Designing a nanobody against an NAD(P)-binding protein

The target is an NAD(P)-binding protein from leotiomyceta: MSSNTVVLITGASRGIGLGLTKSYLFRPNHIVIATTRRASESLTSLTHDPTSTLIVLTLDPSSATSTSTAFATLSSYNVSHIDIVLANAGLLSMAVAPVSTVDPAAVLEHFNVNTLGALHAFQSAWPFLRKAKAPKFVLLGSVLASIGGVEKRPVPLNAYGAGKVGAHYLVRKIHVENEGLVAFVVDPGRVASEGGKEAAKAFGLPEPPVSVQQSVDFIMAEIDKSTREQTGGRFVSIEGKDWEW

The starting nanobody, numbered sequentially along its chain, is: QVQLQESGGGLVQAGGSLTLSCAVSGLKSSYPTIGWFRQAPGKEREFVAAINLGGGRTYYTDSVKGRFTISRDNAKNTVFLQMNSLKPEDTAVYYCAAGVPIWGGELDEAKGYDYWGQGTQVTVSS

In silico complex, binder last:
Amino acid sequence: MSSNTVVLITGASRGIGLGLTKSYLFRPNHIVIATTRRASESLTSLTHDPTSTLIVLTLDPSSATSTSTAFATLSSYNVSHIDIVLANAGLLSMAVAPVSTVDPAAVLEHFNVNTLGALHAFQSAWPFLRKAKAPKFVLLGSVLASIGGVEKRPVPLNAYGAGKVGAHYLVRKIHVENEGLVAFVVDPGRVASEGGKEAAKAFGLPEPPVSVQQSVDFIMAEIDKSTREQTGGRFVSIEGKDWEW
Amino acid sequence: QVQLQESGGGLVQAGGSLTLSCAVSGLKSSYPTIGWFRQAPGKEREFVAAINLGGGRTYYTDSVKGRFTISRDNAKNTVFLQMNSLKPEDTAVYYCAAGVPIWGGELDEAKGYDYWGQGTQVTVSS
């Protein structure tokens, strides 16, 4: 019957995730599955193309059980496949500390949300991705978690970096292991989301130069043109070059 | 507000030396990076050297290694670029920049820097 494109977006209640949800809903013949930790009026009040629908799931990305339980409800919406997963849910604490003094509990908290959260999303979505004709799994990553680039970014956001790098590794392995899947990491840039503005202020920096909509437009364009041969296993950025891992 | 003021530019013969200064005020963080960039006529701005104010680590583009030294007066918030063995190809406007290259830019890229000085001209004659 319907040939809808099914897009799942985690961390969809604000920032880039909300922008992605809004922009995909403007496309005709889309089912957009937005996940959030808590009820979100920002999500439920979105307008959309009359041929497209929004499904909202509540889940905690740090909990495998919460994630699998939420995905189990998709059958009640008659969703049997997912074409695109945007793993966007994440945590960025402004806990600035060198490795010699960084709080191990902060590292673990970031690992649970950012690395395990991406793992939980992939594992729960995999049965649905396997049924899509051209499935894509896209992680919203960060150059702050690049191992190869640490000397050029000396700011000690070490809880975040250590807690996020596992997700980058996992996407590389997902790409290698799954020949029918397009899997890659995208860094959205310095985005003027609420969180991005707060981070810039904490460092005494001007407002971030990339608007939420500019970042959303970039991400959607990269997904639209992505192929396993040209995009799979890469770490792409709005800056026009790939980041080092 | 963060302000950056370069000084020390001028005309020098090939093989000569100059010291550029960058006076920095208004920085809130102890981890910012101060960088020197240069722009020759008709060319893009290019990275020269940087110093991280938190740890003091220095970085240089390959074409200036061994000839240029970046340093800081810890008490005065002044960053210096000592330029020795100058060549005609070092002729450019030199800019001082400050940033915390966290998102989307690296310490050797202009996008990593949020505040810029007005520039000082260095001319190396043969």
């Amino acid at each position: 019957m319907s040939s809808n494109t099914v897009v799942l977006i985690t961390g969809a209640s604000r920032g880039i995730g909300l922008g992605l949800t809004k922009s995909y809903l403007f496309r005709p013949n889309h089912i957009v599955i937005a996940t959030t930790r808590r009820a979100s009026e920002s999500l439920t009040s979105l307008t959309h193309d009359p041929t497209s629908t929004l499904i909202v799931l509540t889940l905690d990305p740090s909990s495998a059980t919460s994630t699998s339980t939420a995905f189990a409800t998709l059958s009640s919406y008659n969703v049997s496949h997912i074409d695109i997963v945007l793993a966007n849910a994440g945590l960025l604490s402004m806990a600035v500390a060198p490795v010699s003094t960084v709080d191990p509990a902060a590292v673990l908290e970031h690992f649970n949300v950012n690395t395990l959260g991406a793992l939980h999303a992939f594992q729960s979505a995999w049965p649905f991705l396997r049924k899509a004709k051209a499935p894509k799994f896209v992680l919203l990553g960060s150059v702050l978690a690049s191992i190869g680039g640490v000397e050029k970014r000396p700011v000690p956001l070490n809880a975040y970096g250590a807690g996020k790098v596992g997700a980058h590794y996992l996407v590389r392995k997902i790409h290698v292991e799954n020949e029918g899947l397009v899997a890659f990491v995208v860094d959205p840039g310095r985005v003027a989301s609420e969180g991005g503005k707060e981070a810039a202020k904490a460092f005494g920096l001007p407002e971030p130069p990339v608007s939420v909509q500019q970042s959303v437009d970039f991400i959607m364009a990269e997904i639209d043109k992505s192929t396993r041969e040209q995009t799979g296993g890469r770490f792409v950025s709005i800056e026009g070059k790939d980041w080092e891992w | 507000q963060v302000q950056l003021q370069e000084s020390g530019g001028g005309l020098v013969q090939a093989g000569g030396s100059l010291t550029l200064s960058c006076a920095v005020s208004g920085l809130k963080s102890s981890y910012p990076t101060i960088g020197w960039f240069r722009q020759a006529p008709g060319k893009e701005r290019e990275f020269v050297a940087a110093i991280n104010l938190g740890g003091g680590r220095t970085y240089y583009t390959d074409s200036v290694k061994g000839r240029f030294t970046i340093s800081r007066d810890n008490a005065k918030n002044t960053v210096f670029l000592q330029m020795n063995s100058l060549k005609p190809e070092d002729t450019a406007v030199y800019y001082c920049a400050a940033g915390v290259p966290i998102w989307g830019g690296e310490l050797d890229e202009a996008k990593g820097y949020d505040y810029w000085g007005q520039g000082t001209q260095v001319t190396v004659s043969s």

All structures and outcomes here come from computed predictions, not from measurements.

Q: What happens with N52D in the binder's CDR2 and P101M and L107P in its CDR3?

A: The calculation strongly favors the trio, which becomes the incumbent. Met101 rests against target Pro154, which Pro101 only grazed. Asp52 and Pro107 keep their predecessors' partners, target Pro154 and Lys152. Binder Ile102 gains target Leu157 and Leu205. Fuller nonpolar packing may explain the gain, but no single substitution can be credited.

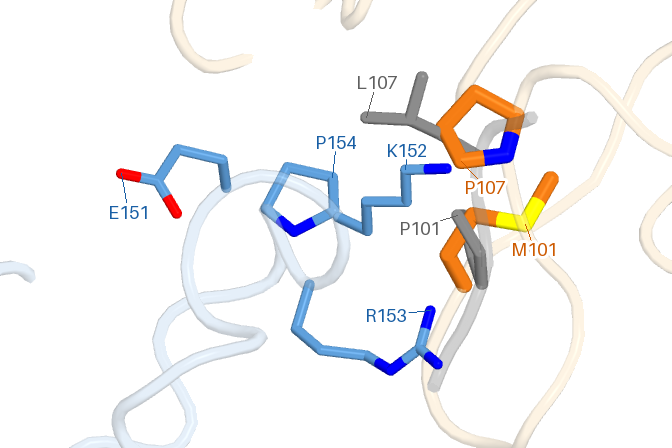
L107P and P101M near target Lys152 and Pro154, with old side chains gray, new ones orange and target residues blue. Each close-up shows one of several predicted models, with close polar atoms joined by dashes; the text follows the consensus of the predictions, so the two can differ.

Q: How do V100I, I102V and G104S in CDR3 fare?

A: They score far below the incumbent, and the complex cannot be modelled reliably. Binder Val100 and Ile102 had shared target Phe203 and Leu205, while Gly104 lay close to target Arg153. Even conservative swaps may upset this fit, though the culprit is unknown.

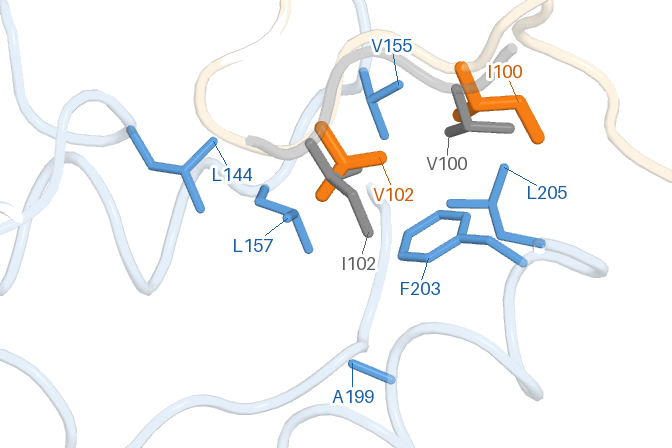
I102V and V100I beside target Val155, Leu157, Phe203 and Leu205.

Q: What does E106G in CDR3 do?

A: It is predicted to be beneficial and is kept. Glu106 formed salt bridges with target Lys152, Arg153 and Lys241, whereas glycine only brushes the first two. The contacts do not explain the gain; perhaps glycine lets the loop bend more comfortably.

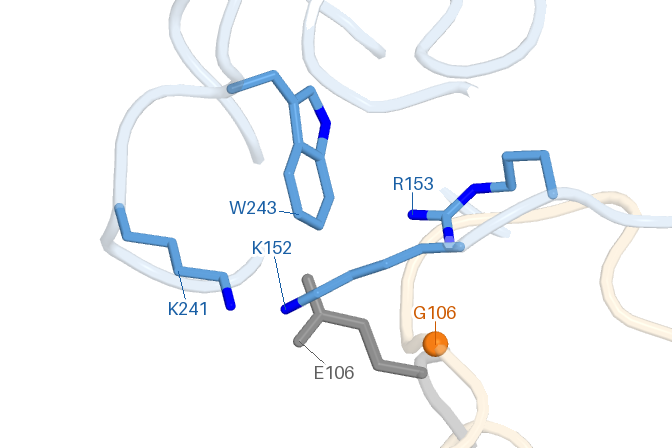
E106G near target Lys152, Arg153 and Lys241.

Q: What follows from P32A in CDR1 and P107L in CDR3?

A: The pair scores above the incumbent and replaces it. Neither residue at binder position 32 makes a lasting target contact. The restored Leu107 keeps target Lys152, adds Pro154 and forms a backbone-to-backbone hydrogen bond with Lys152. Leucine has the amide hydrogen that proline lacks, which may help, although Ala32 could also contribute.

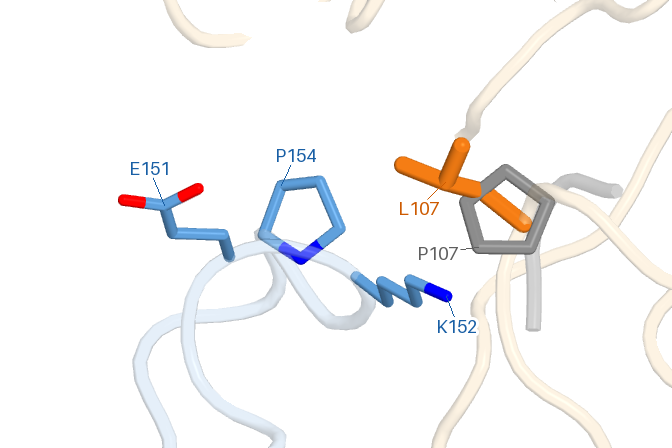
P107L beside target Lys152 and Pro154.

Q: What is the effect of G104W, G105K and E109Q in CDR3?

A: They are predicted to be very harmful, leaving no trustworthy binding geometry. Both binder glycines had made backbone hydrogen bonds to target Arg153, and Gly105 another to Glu239. Binder Glu109 had a salt bridge with target Lys241. Crowding or the lost charge could be responsible.

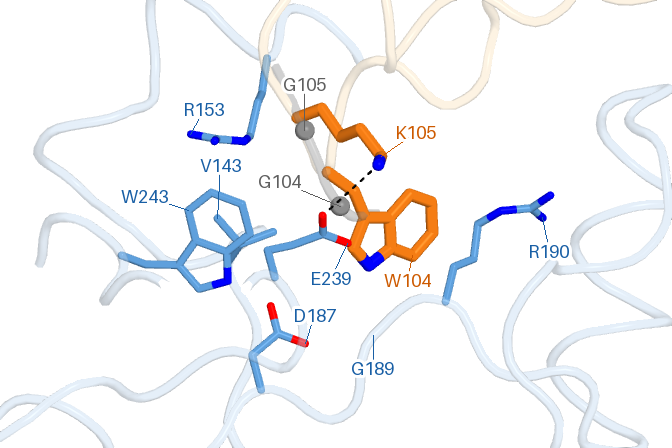
G104W and G105K near target Arg153, Glu239 and Trp243.

Q: How does the design respond to T33N in CDR1 and Y115R in CDR3?

A: The calculation strongly disfavors them. Asn33 meets target Pro154 more fully than threonine did. Arg115 keeps target Pro206 but loses tyrosine's contact with Leu205 and its hydrogen bond to the Gly204 backbone. An aromatic ring may suit this nonpolar stretch better than a charge.

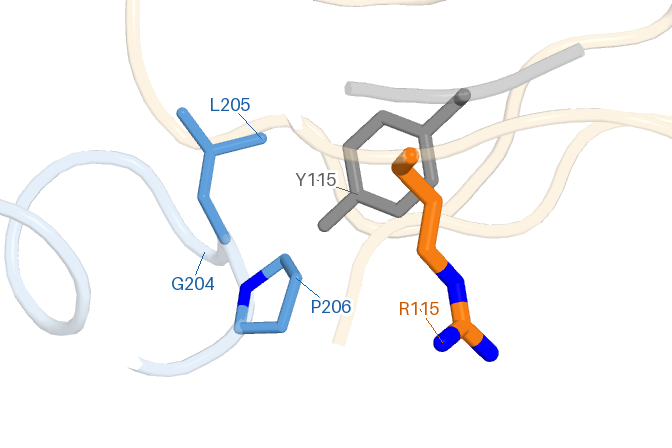
Y115R beside target Gly204, Leu205 and Pro206.

Q: What about I102T in CDR3?

A: It is predicted to be deleterious. Ile102 nestled among target Val155, Leu157, Ala199, Phe203 and Leu205, while the smaller, polar threonine makes only glancing contacts. Tested alone, this substitution suggests that the hydrophobic patch needs filling.

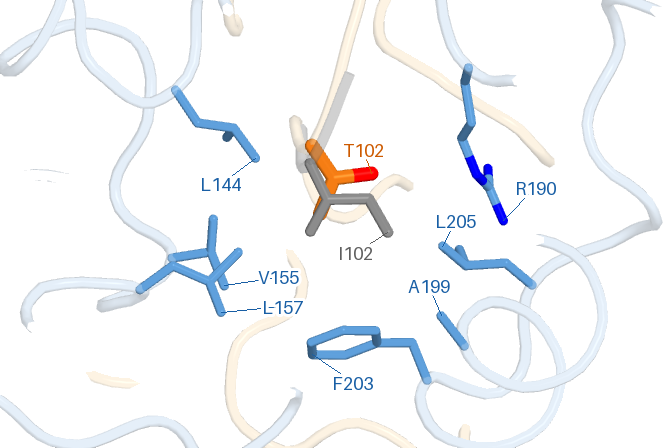
I102T among target Val155, Leu157, Ala199, Phe203 and Leu205.

Q: Where do Y59N in CDR2 and V100M and L107E in CDR3 leave the design?

A: It scores far below the incumbent. Met100 retains valine's partners, target Val155, Phe203 and Leu205, while Asn59 loses tyrosine's faint contacts with target Glu151 and Pro154. Glu107 gives up leucine's packing and backbone hydrogen bond, and lies near the like-charged target Glu151. That is a plausible but unproven cause.

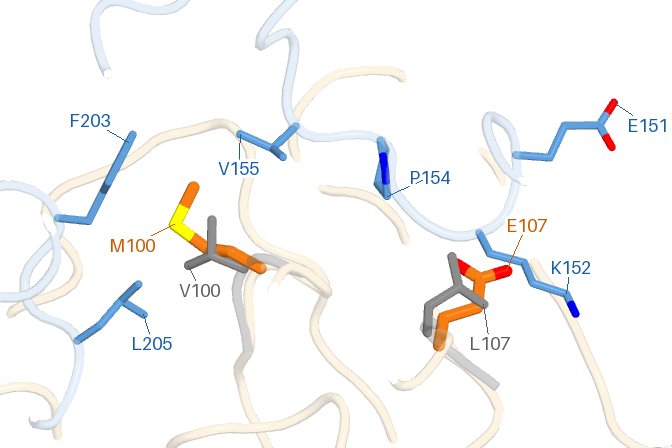
V100M and L107E with target Glu151, Lys152, Pro154, Val155, Phe203 and Leu205.

Q: What does W103G in CDR3 do?

A: It is predicted to be helpful and carries forward. Tryptophan lay against target Arg190, Ala200, Leu205 and Pro208, whereas glycine hardly reaches the target. However, binder Ile102 gains target Arg190, and binder Met101 regains target Pro154. Removing the bulky ring may let its neighbors settle, despite their losing two backbone hydrogen bonds to target Arg153.

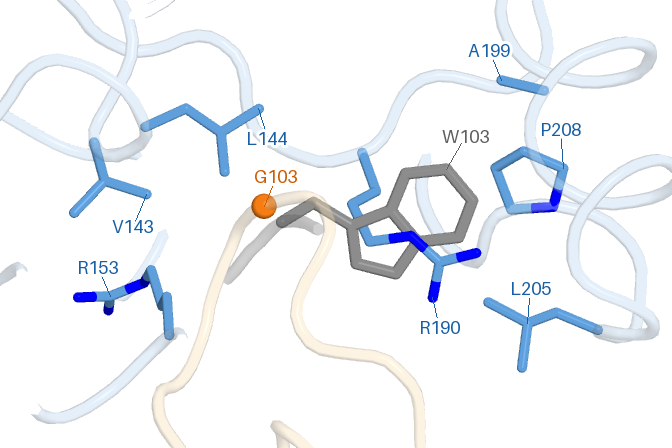
W103G near target Arg190, Leu205 and Pro208.

Q: How do G105E and L107R in CDR3 compare with the incumbent?

A: They are strongly disfavored by the calculation. Glu105 brings a negative charge near target Glu239, which glycine only skimmed. Arg107 hydrogen-bonds to the backbone of target Glu151 but loses leucine's Pro154 contact and backbone bond with Lys152. Repulsion and poorer packing may both contribute.

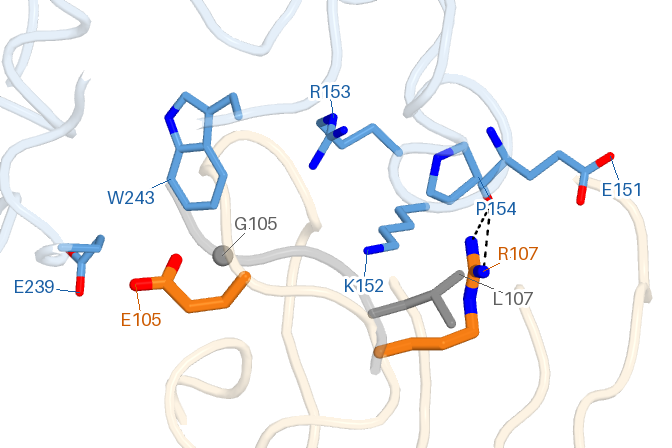
L107R and G105E near target Glu151, Lys152, Pro154 and Glu239.

Q: What comes of S29L in CDR1 with I102L and L107A in CDR3?

A: The set is predicted to be highly deleterious, and its placement on the target is uncertain. Binder Ser29 had touched target Phe203, Ile102 had filled the hydrophobic patch, and Leu107 had covered target Lys152 and Pro154. All three replacements are nonpolar, so shape and size may matter too.

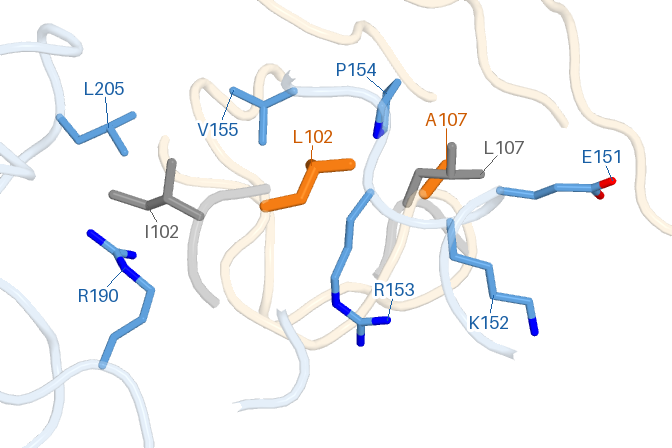
I102L and L107A, laid onto the earlier design's pose, near target Lys152, Pro154, Val155 and Leu205.

Q: What happens with D52K in CDR2 and M101L in CDR3?

A: The pair scores below the incumbent. Lys52 still touches target Pro154 but reverses the charge near a lysine- and arginine-bearing loop. Leu101 keeps target Arg153 but loses methionine's contact with Pro154, and binder Leu107 loses Pro154 as well. Either substitution could be responsible.

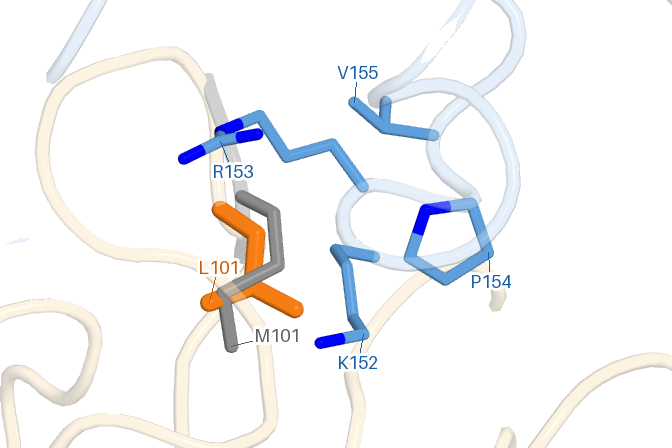
M101L beside target Arg153 and Pro154.

Q: How do Y31R in CDR1 and D114T in CDR3 fare?

A: They are predicted to be harmful. Arg31 keeps tyrosine's contacts with target Val155 and Pro156 but trades Val96 for Phe203. Thr114 keeps target Pro206 while losing aspartate's Leu205 contact and its salt bridge with Arg190. The missing charge pair may account for part of the drop.

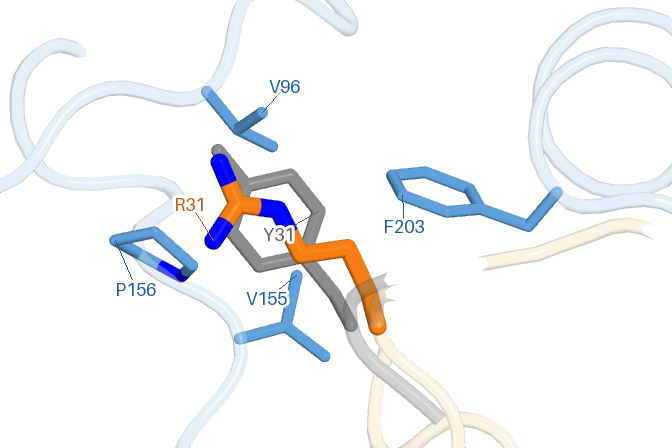
Y31R near target Val96, Val155, Pro156 and Phe203.

Q: What is the effect of Y59N in CDR2 with E109L in CDR3?

A: The calculation strongly disfavors the pair and yields no dependable complex. Leucine cannot reproduce Glu109's salt bridge with target Lys241. Binder Tyr59 made only light contact, yet both variants replacing it score poorly, so it too may matter.

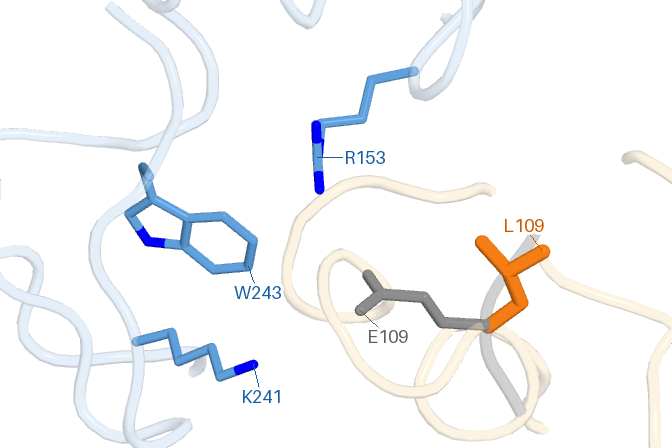
E109L near target Arg153, Lys241 and Trp243.

The best design is the incumbent from step 9, carrying P32A, N52D, P101M, W103G and E106G. It scores far above the start, with a confidently predicted interface: QVQLQESGGGLVQAGGSLTLSCAVSGLKSSYATIGWFRQAPGKEREFVAAIDLGGGRTYYTDSVKGRFTISRDNAKNTVFLQMNSLKPEDTAVYYCAAGVMIGGGGLDEAKGYDYWGQGTQVTVSS

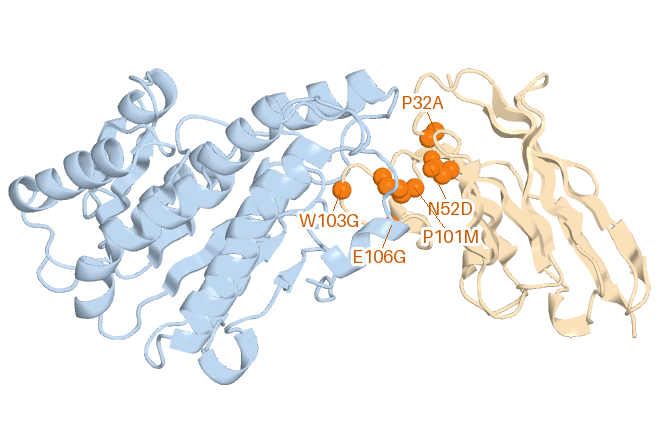
The final complex, target pale blue and binder pale orange, with side chains that differ from the start as orange spheres.

Against this target, the predictions favor nonpolar binder residues over the patch around target Val155, Phe203 and Leu205: Val100 and, most clearly, Ile102. They also favor Met101 and Leu107 along target Lys152 to Pro154, with Tyr31 and Tyr115 flanking the patch. Binder acids Asp108, Glu109 and Asp114 pair with target Lys152, Lys241 and Arg190, respectively, although their individual contributions are untested.

The calculation prefers glycine to tryptophan at binder position 103 and to glutamate at 106, so more contacts are not always better. It argues against a small polar residue at 102. More tentatively, since these substitutions came in groups, it argues against side chains at 104 and 105, a charge at 107, and replacing Tyr59, Glu109 or Tyr115.